Side-chain changes in a minibinder against acylphosphatase

The target was acylphosphatase from Pseudomonadota.

Target sequence: MTTHTDTCRRFIVTGRVQGVWYRASTQDQAQSLGLRGQVRNCPDGRVEVIACGAPEALKALEAWLWDGPAEARVRSVDSSPADDPSHPDFVIA

Starting binder sequence: GPGAPLTAKEQQAFNQVQGAFEELPPELRPEKARALGPGSPVDRAMREFLSARLPLSEKELEKVLKRFKESLEREVRRREAAAQ

Computed backbone of the complex, before any changes:
């Protein structure tokens, strides 16, 4: 028997990243990459992404997060391991 | 006047309505740019949303809503293009 286990990463995004549709665009991007997880706005102005799936897809998402949607101005993207939030798809939280 | 940068309070208001829109269930989100026209149900709902949450002058409210509507129209068009 074989158990498939996704890898989960947390990305903390800083900059001008709220009020610019960052979460909507992240959801679209993650879904296109076959990733599940969530994205939320933090009270301190950051955006938190937790994404689960294939390592290659996670690297592609991370690269995209540095760009974001057109009106975003990303200052940093910090990656770390994360627990699986157990969403079957990618949601805005 | 119109076109001036948003003040901190105005930016807060903008972020609140924009954030609320991102959190709507997909079936409730506008899917077409024409649904955002002046006097539309969405336009009226956003005026009510902001008026209930922040003590905005009429001038501040109009400025924020104009900027948000422009932003939302671009986002709707982005989604329409992505759905092609």
């Amino acid at each position: 028997m074989t158990t498939h286990t996704d890898t989960c990463r947390r990305f903390i995004v800083t900059g001008r990243v709220q009020g610019v549709w960052y979460r909507a665009s992240t959801q679209d991007q993650a879904q296109s990459l076959g990733l599940r997880g969530q994205v939320r706005n933090c009270p301190d102005g950051r955006v938190e992404v937790i994404a689960c799936g294939a390592p290659e897809a996670l690297k592609a998402l991370e690269a995209w997060l540095w760009d974001g949607p057109a009106e975003a101005r990303v200052r940093s993207v910090d990656s770390s391991p994360a627990d699986d939030p157990s969403h079957p798809d990618f949601v805005i939280a | 006047g119109p076109g001036a940068p948003l003040t901190a309070k105005e930016q807060q208001a903008f972020n609140q309505v924009q954030g609320a829109f991102e959190e709507l269930p997909p079936e409730l989100r506008p899917e077409k740019a024409r649904a955002l026209g002046p006097g539309s149900p969405v336009d009226r709902a956003m005026r009510e949303f902001l008026s209930a949450r922040l003590p905005l002058s009429e001038k501040e409210l109009e400025k924020v809503l104009k900027r948000f509507k422009e932003s939302l129209e671009r986002e709707v068009r982005r989604r329409e293009a992505a759905a092609q």

All structures and changes in binding described here were computed, and none was measured.

1. The first variant changed binder Leu72 to Phe and Arg74 to Tyr, both in the fourth helix. Leu72 had rested against target Trp21, and Arg74 had formed a salt bridge with target Glu71. Binding was predicted to be far worse than for the starting design, which remained the current lead. No reliable complex emerged. Tyrosine lacks the charge for the bridge, and phenylalanine may have crowded the tryptophan.

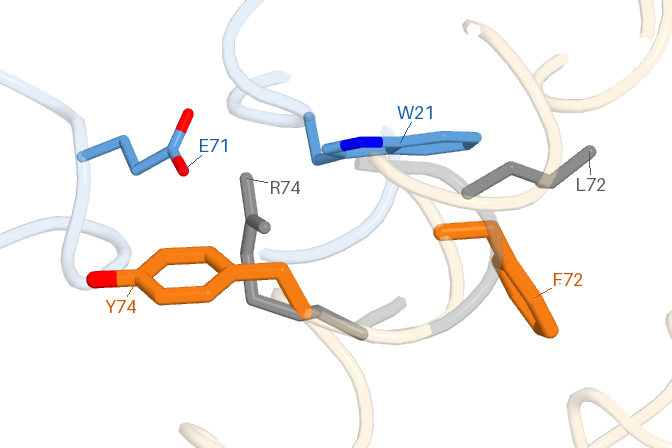
Leu72 to Phe and Arg74 to Tyr near target Trp21 and Glu71, with old side chains gray, new ones orange and target residues blue. The close-ups each come from a single predicted structure, whose polar contacts are dashed; some don't hold up in repeat predictions, and the text doesn't count them.

2. Arg74 to Tyr was next paired with Arg78 to Asn. These binder arginines had bridged to target Glu71 and Asp28, respectively. The variant was predicted to bind far worse, and its position on the target was uncertain. Removing both positive charges probably left these acidic groups without their partners.

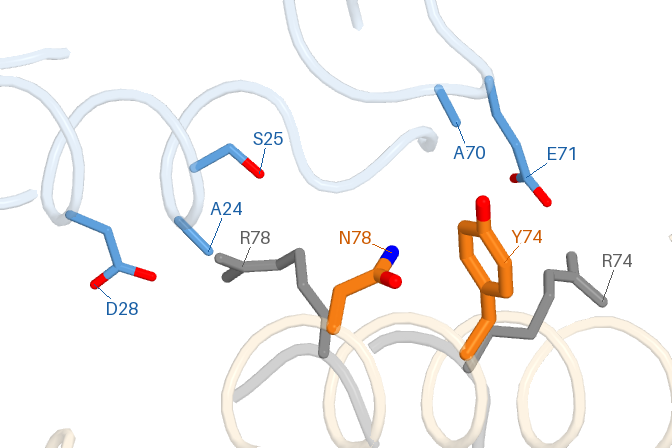
Arg74 to Tyr and Arg78 to Asn, overlaid on the earlier pose, near target Asp28 and Glu71.

3. In the binder's first helix, Phe21 was changed to His and Glu22 to Lys. Phe21 had touched target Trp21. Glu22 had lain against target Trp21, Arg23 and Ala24, hydrogen-bonded to the backbone of Tyr22, Arg23 and Ala24, and formed a salt bridge with Arg23. Predicted binding was much worse, with no dependable pose. A carboxylate suits backbone NH groups at the start of a helix, whereas lysine cannot accept their hydrogen bonds and would repel the arginine. The more polar histidine may also have contributed.

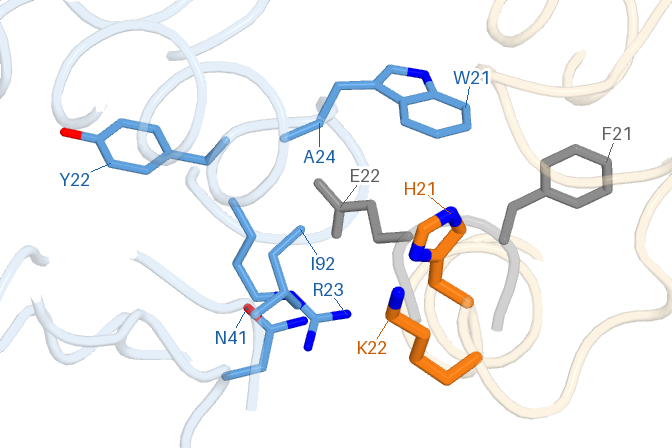
Phe21 to His and Glu22 to Lys, overlaid on the earlier pose, near target Trp21, Tyr22, Arg23 and Ala24.

4. This variant changed binder Ser71 to Val and Arg79 to Lys. Ser71 had hydrogen-bonded to target Trp21, while Arg79 had only grazed target Asp28. The pair was predicted to bind far worse and could not be placed reliably. Lysine preserves the charge, so valine's lack of a hydroxyl seemed the likelier cause.

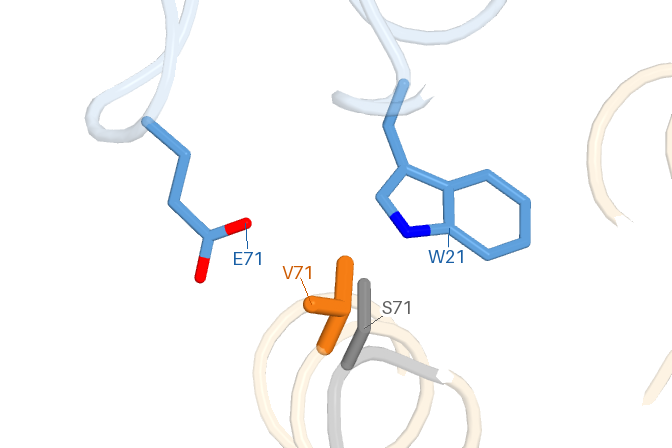
Ser71 to Val, overlaid on the earlier pose, near target Trp21 and Glu71.

5. Binder Gly19 was changed to His and Glu22 to Tyr. The glycine backbone had hydrogen-bonded to target Arg23, which Glu22 also engaged. The prediction was for much worse binding, and the arrangement of the chains was unresolved. Tyrosine removed the carboxylate, and a side chain at position 19 may have obstructed the arginine's approach.

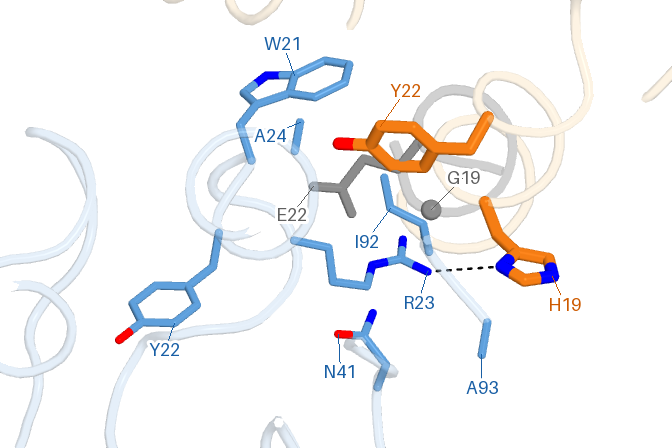
Gly19 to His and Glu22 to Tyr near target Trp21, Tyr22, Arg23 and Ala24.

6. Asn15 to Asp, in the binder's first helix, was combined with Arg29 to Tyr, in its second. Asn15 had brushed target Gln18 and Gly19, and Arg29 had brushed target Gln27 and Ile92. This variant was predicted to bind better and became the current lead. Asp15 formed a salt bridge with target Arg16, and Tyr29 settled against target Trp21. Binder Glu23 lost its packing against target Arg23 but kept their salt bridge. Either the new charge pair or the extra aromatic contact could explain the gain.

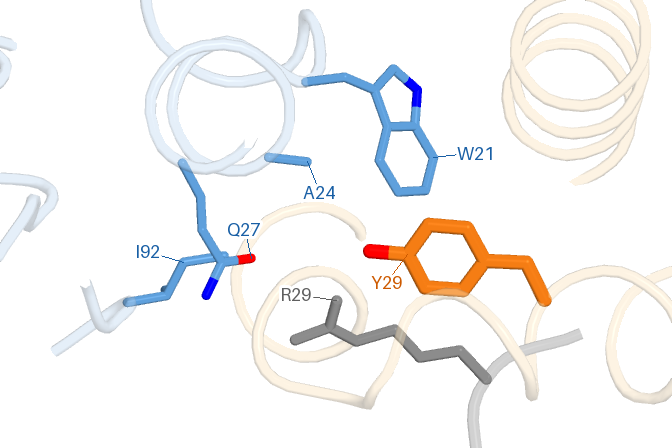
Arg29 to Tyr near target Trp21, Ala24, Gln27 and Ile92.

7. In the current lead, Gln11 was changed to Met and Phe14 to Pro. These first-helix residues had contacted target Arg16 and Gly19, respectively. Far worse binding was predicted, without a trustworthy complex. Proline probably disturbed the helix as well as removing the ring that covered the glycine, although methionine's share was unknown.

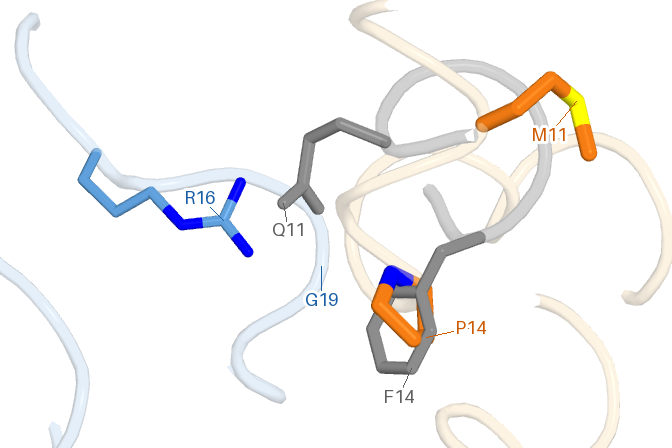
Gln11 to Met and Phe14 to Pro, overlaid on the earlier pose, near target Arg16 and Gly19.

8. The changes Glu22 to Ile and Arg74 to Thr replaced the binder's partners for target Arg23 and Glu71. The variant was predicted to bind much worse than the current lead, and no clear binding mode was found. Neither replacement can form a salt bridge, and isoleucine would probably leave the target's backbone NH groups unsatisfied.

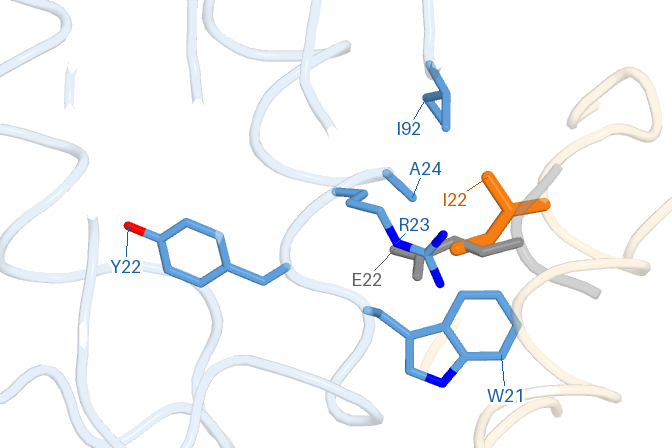
Glu22 to Ile near target Trp21, Tyr22, Arg23 and Ala24.

9. The same binder positions, facing target Arg23 and Glu71, were changed differently: Glu22 to Lys and Arg74 to Ile. Predicted binding was again far worse, with the pose in doubt. The likely reasons were a positive charge beside the target's arginine and a nonpolar group beside its glutamate.

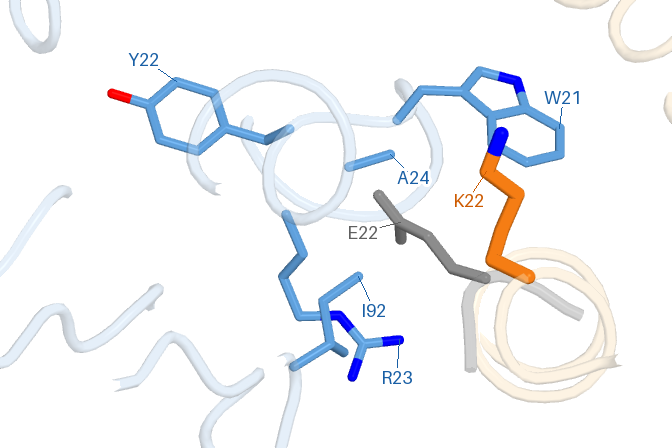
Glu22 to Lys, overlaid on the earlier pose, near target Trp21, Tyr22, Arg23 and Ala24.

10. Binder Phe14 and Phe21, which had lain against target Gly19 and Trp21 respectively, were each changed to Leu. The result was predicted to bind far worse and had no well-defined placement. Leucine is hydrophobic and favors helices, so the loss may have reflected a need for a broad, flat ring at one or both positions.

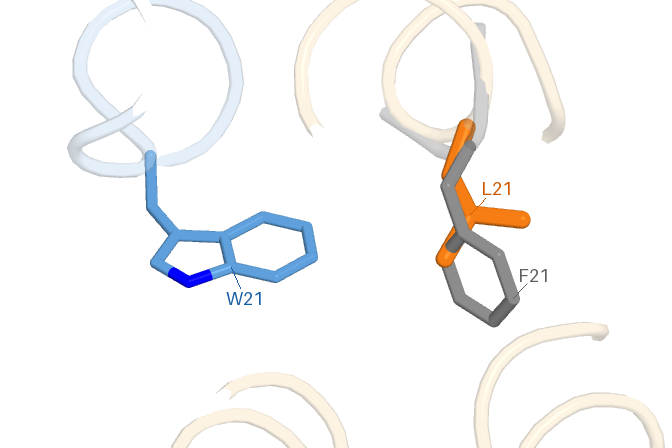
Phe21 to Leu beside target Trp21.

11. Ser71 to Val was combined with Arg74 to Lys, altering the binder's hydrogen bond to target Trp21 and its bridge to target Glu71. This variant was predicted to bind much worse, and the complex was unreliable. Lysine could in principle still pair with glutamate. Suspicion therefore fell on the valine shared with variant 4, though it was never tested alone.

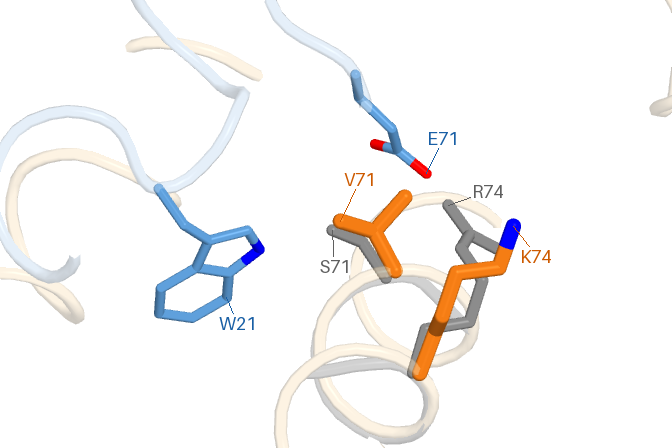
Ser71 to Val and Arg74 to Lys, overlaid on the earlier pose, near target Trp21 and Glu71.

12. Binder Gln18 was changed to Met and Glu22 to Val. Gln18 had hydrogen-bonded to the backbone of target Gly19 and touched both that residue and Trp21, while Glu22 had bonded to the backbone just beyond. Binding was predicted to be far worse, and no convincing pose remained. Nonpolar side chains presumably could not replace these hydrogen bonds.

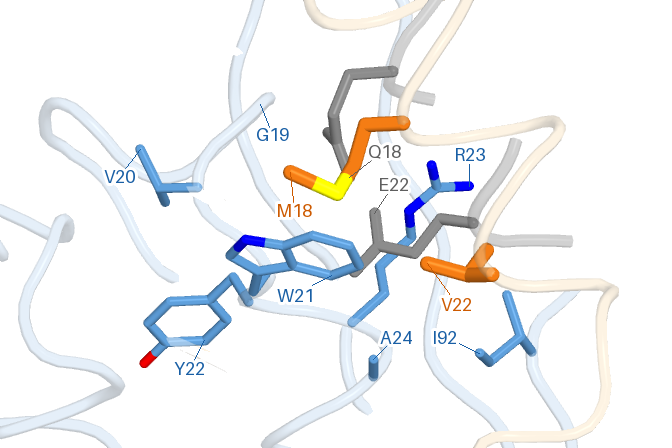
Gln18 to Met and Glu22 to Val near target Gly19, Trp21 and Arg23.

13. Glu22 to Lys was paired with Glu23 to Gly. Both binder glutamates had formed salt bridges with target Arg23. The pair was predicted to bind much worse, with no settled orientation on the target. The arginine probably faced repulsion in place of attraction, and glycine may also have loosened the helix.

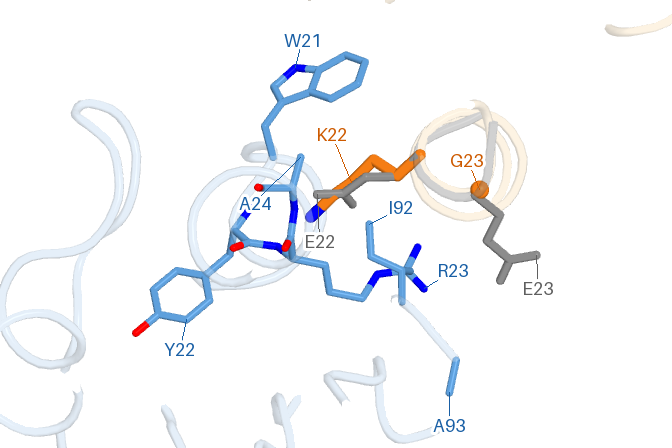
Glu22 to Lys and Glu23 to Gly, overlaid on the earlier pose, near target Trp21, Arg23 and Ala24.

14. Binder Asp15 was changed back to Asn, and Gln18 to Asn. Asp15 had bridged to target Arg16, and Gln18 had bonded to the backbone of target Gly19 while touching Trp21. Better binding was predicted, and this variant became the current lead, retaining Tyr29. Asn15 gave up the bridge and lay against target Gln18 and Gly19, while Asn18 kept the glutamine's contacts. The bridge thus appeared dispensable. The shorter amide may have fitted the target's loop more closely, but the contacts did not clearly explain the gain.

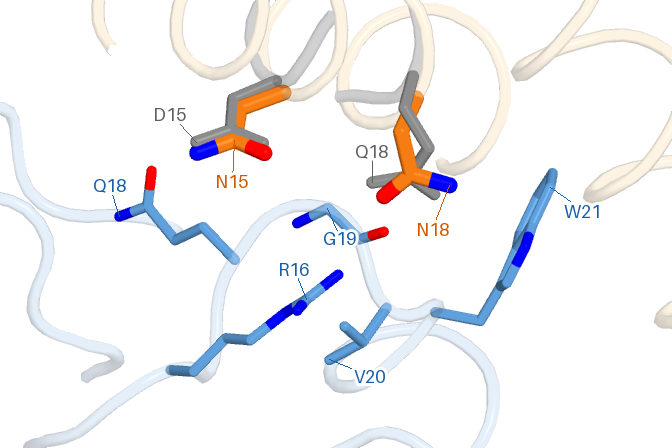
Asp15 to Asn and Gln18 to Asn near target Arg16, Gln18, Gly19 and Trp21.

15. In the current lead, Phe21 and Glu23 were each changed to Leu. The former had touched target Trp21, and the latter had bridged to target Arg23. The variant was predicted to bind worse and was set aside. Leu21 still met Trp21 and Leu23 reached target Ile92, but the salt bridge disappeared, as did the contact of binder Asn15 with target Gly19. The new hydrophobic contact apparently did not compensate. That Leu21 allowed a defined complex here hinted that losing Phe14 had mattered in variant 10.

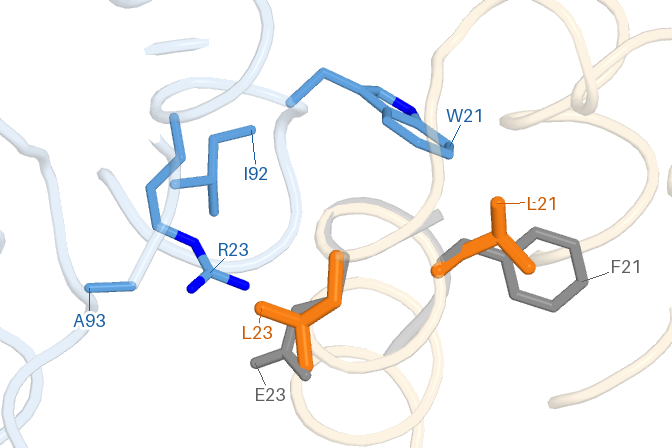
Phe21 to Leu and Glu23 to Leu near target Trp21, Arg23 and Ile92.

16. Binder Asn18 was changed to Ser and Phe68 to Tyr. Both had contacted target Trp21, and Asn18 had also bonded to the backbone of target Gly19. Predicted binding was far worse, and the binder could not be positioned with confidence. Serine may have been too short for the hydrogen bond, or the tyrosine hydroxyl may have fitted poorly beside the tryptophan.

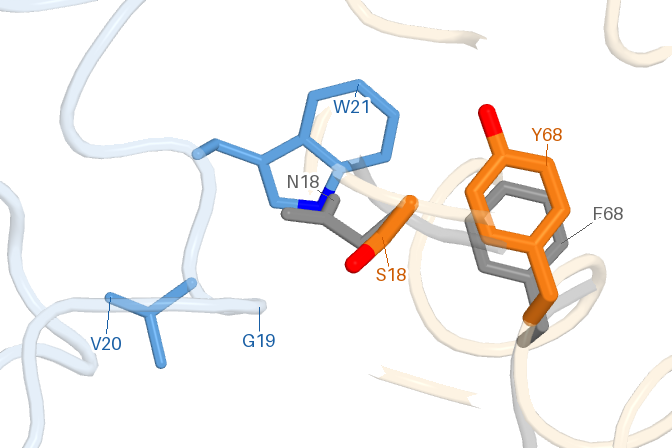
Asn18 to Ser and Phe68 to Tyr near target Gly19, Val20 and Trp21.

Variant 14 was the best design overall. It differed from the start only by Gln18 to Asn and Arg29 to Tyr, and was predicted to bind far better, with a confidently modelled interface.

Final binder sequence: GPGAPLTAKEQQAFNQVNGAFEELPPELYPEKARALGPGSPVDRAMREFLSARLPLSEKELEKVLKRFKESLEREVRRREAAAQ

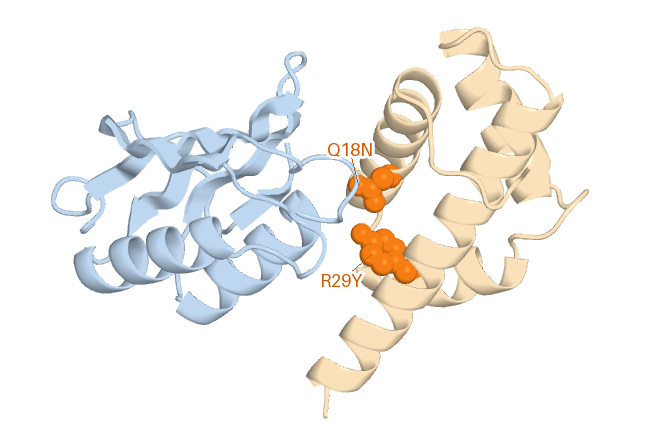
The final complex, with the target pale blue, the binder pale orange and side chains differing from the start as orange spheres.

The predictions favored a binder that surrounded target Trp21 with aromatic and aliphatic side chains, here Phe21, Tyr29, Phe68 and Leu72, with further contact from Glu75 and a hydrogen bond from the small hydroxyl of Ser71. Along the target loop at Gln18 and Gly19, they favored a ring at binder position 14 and amides at 15 and 18, the latter bonding to the backbone.

Target Arg23 and the neighboring backbone called for a carboxylate at binder position 22, supported by Glu23 and the backbone of Gly19. The target's acidic groups were met by binder arginines: Glu71 by Arg74, and Asp28 by Arg79, a role that Arg78 had held at the start.

Every variant that replaced binder Glu22, Ser71, Arg74 or Phe14 was predicted to bind far worse. Because changes always came in pairs, these preferences remained inferences. On that evidence, the predictions argued against positive or nonpolar groups facing target Arg23, against trading hydrogen bonds for hydrophobic bulk, and against proline in the binder's first helix.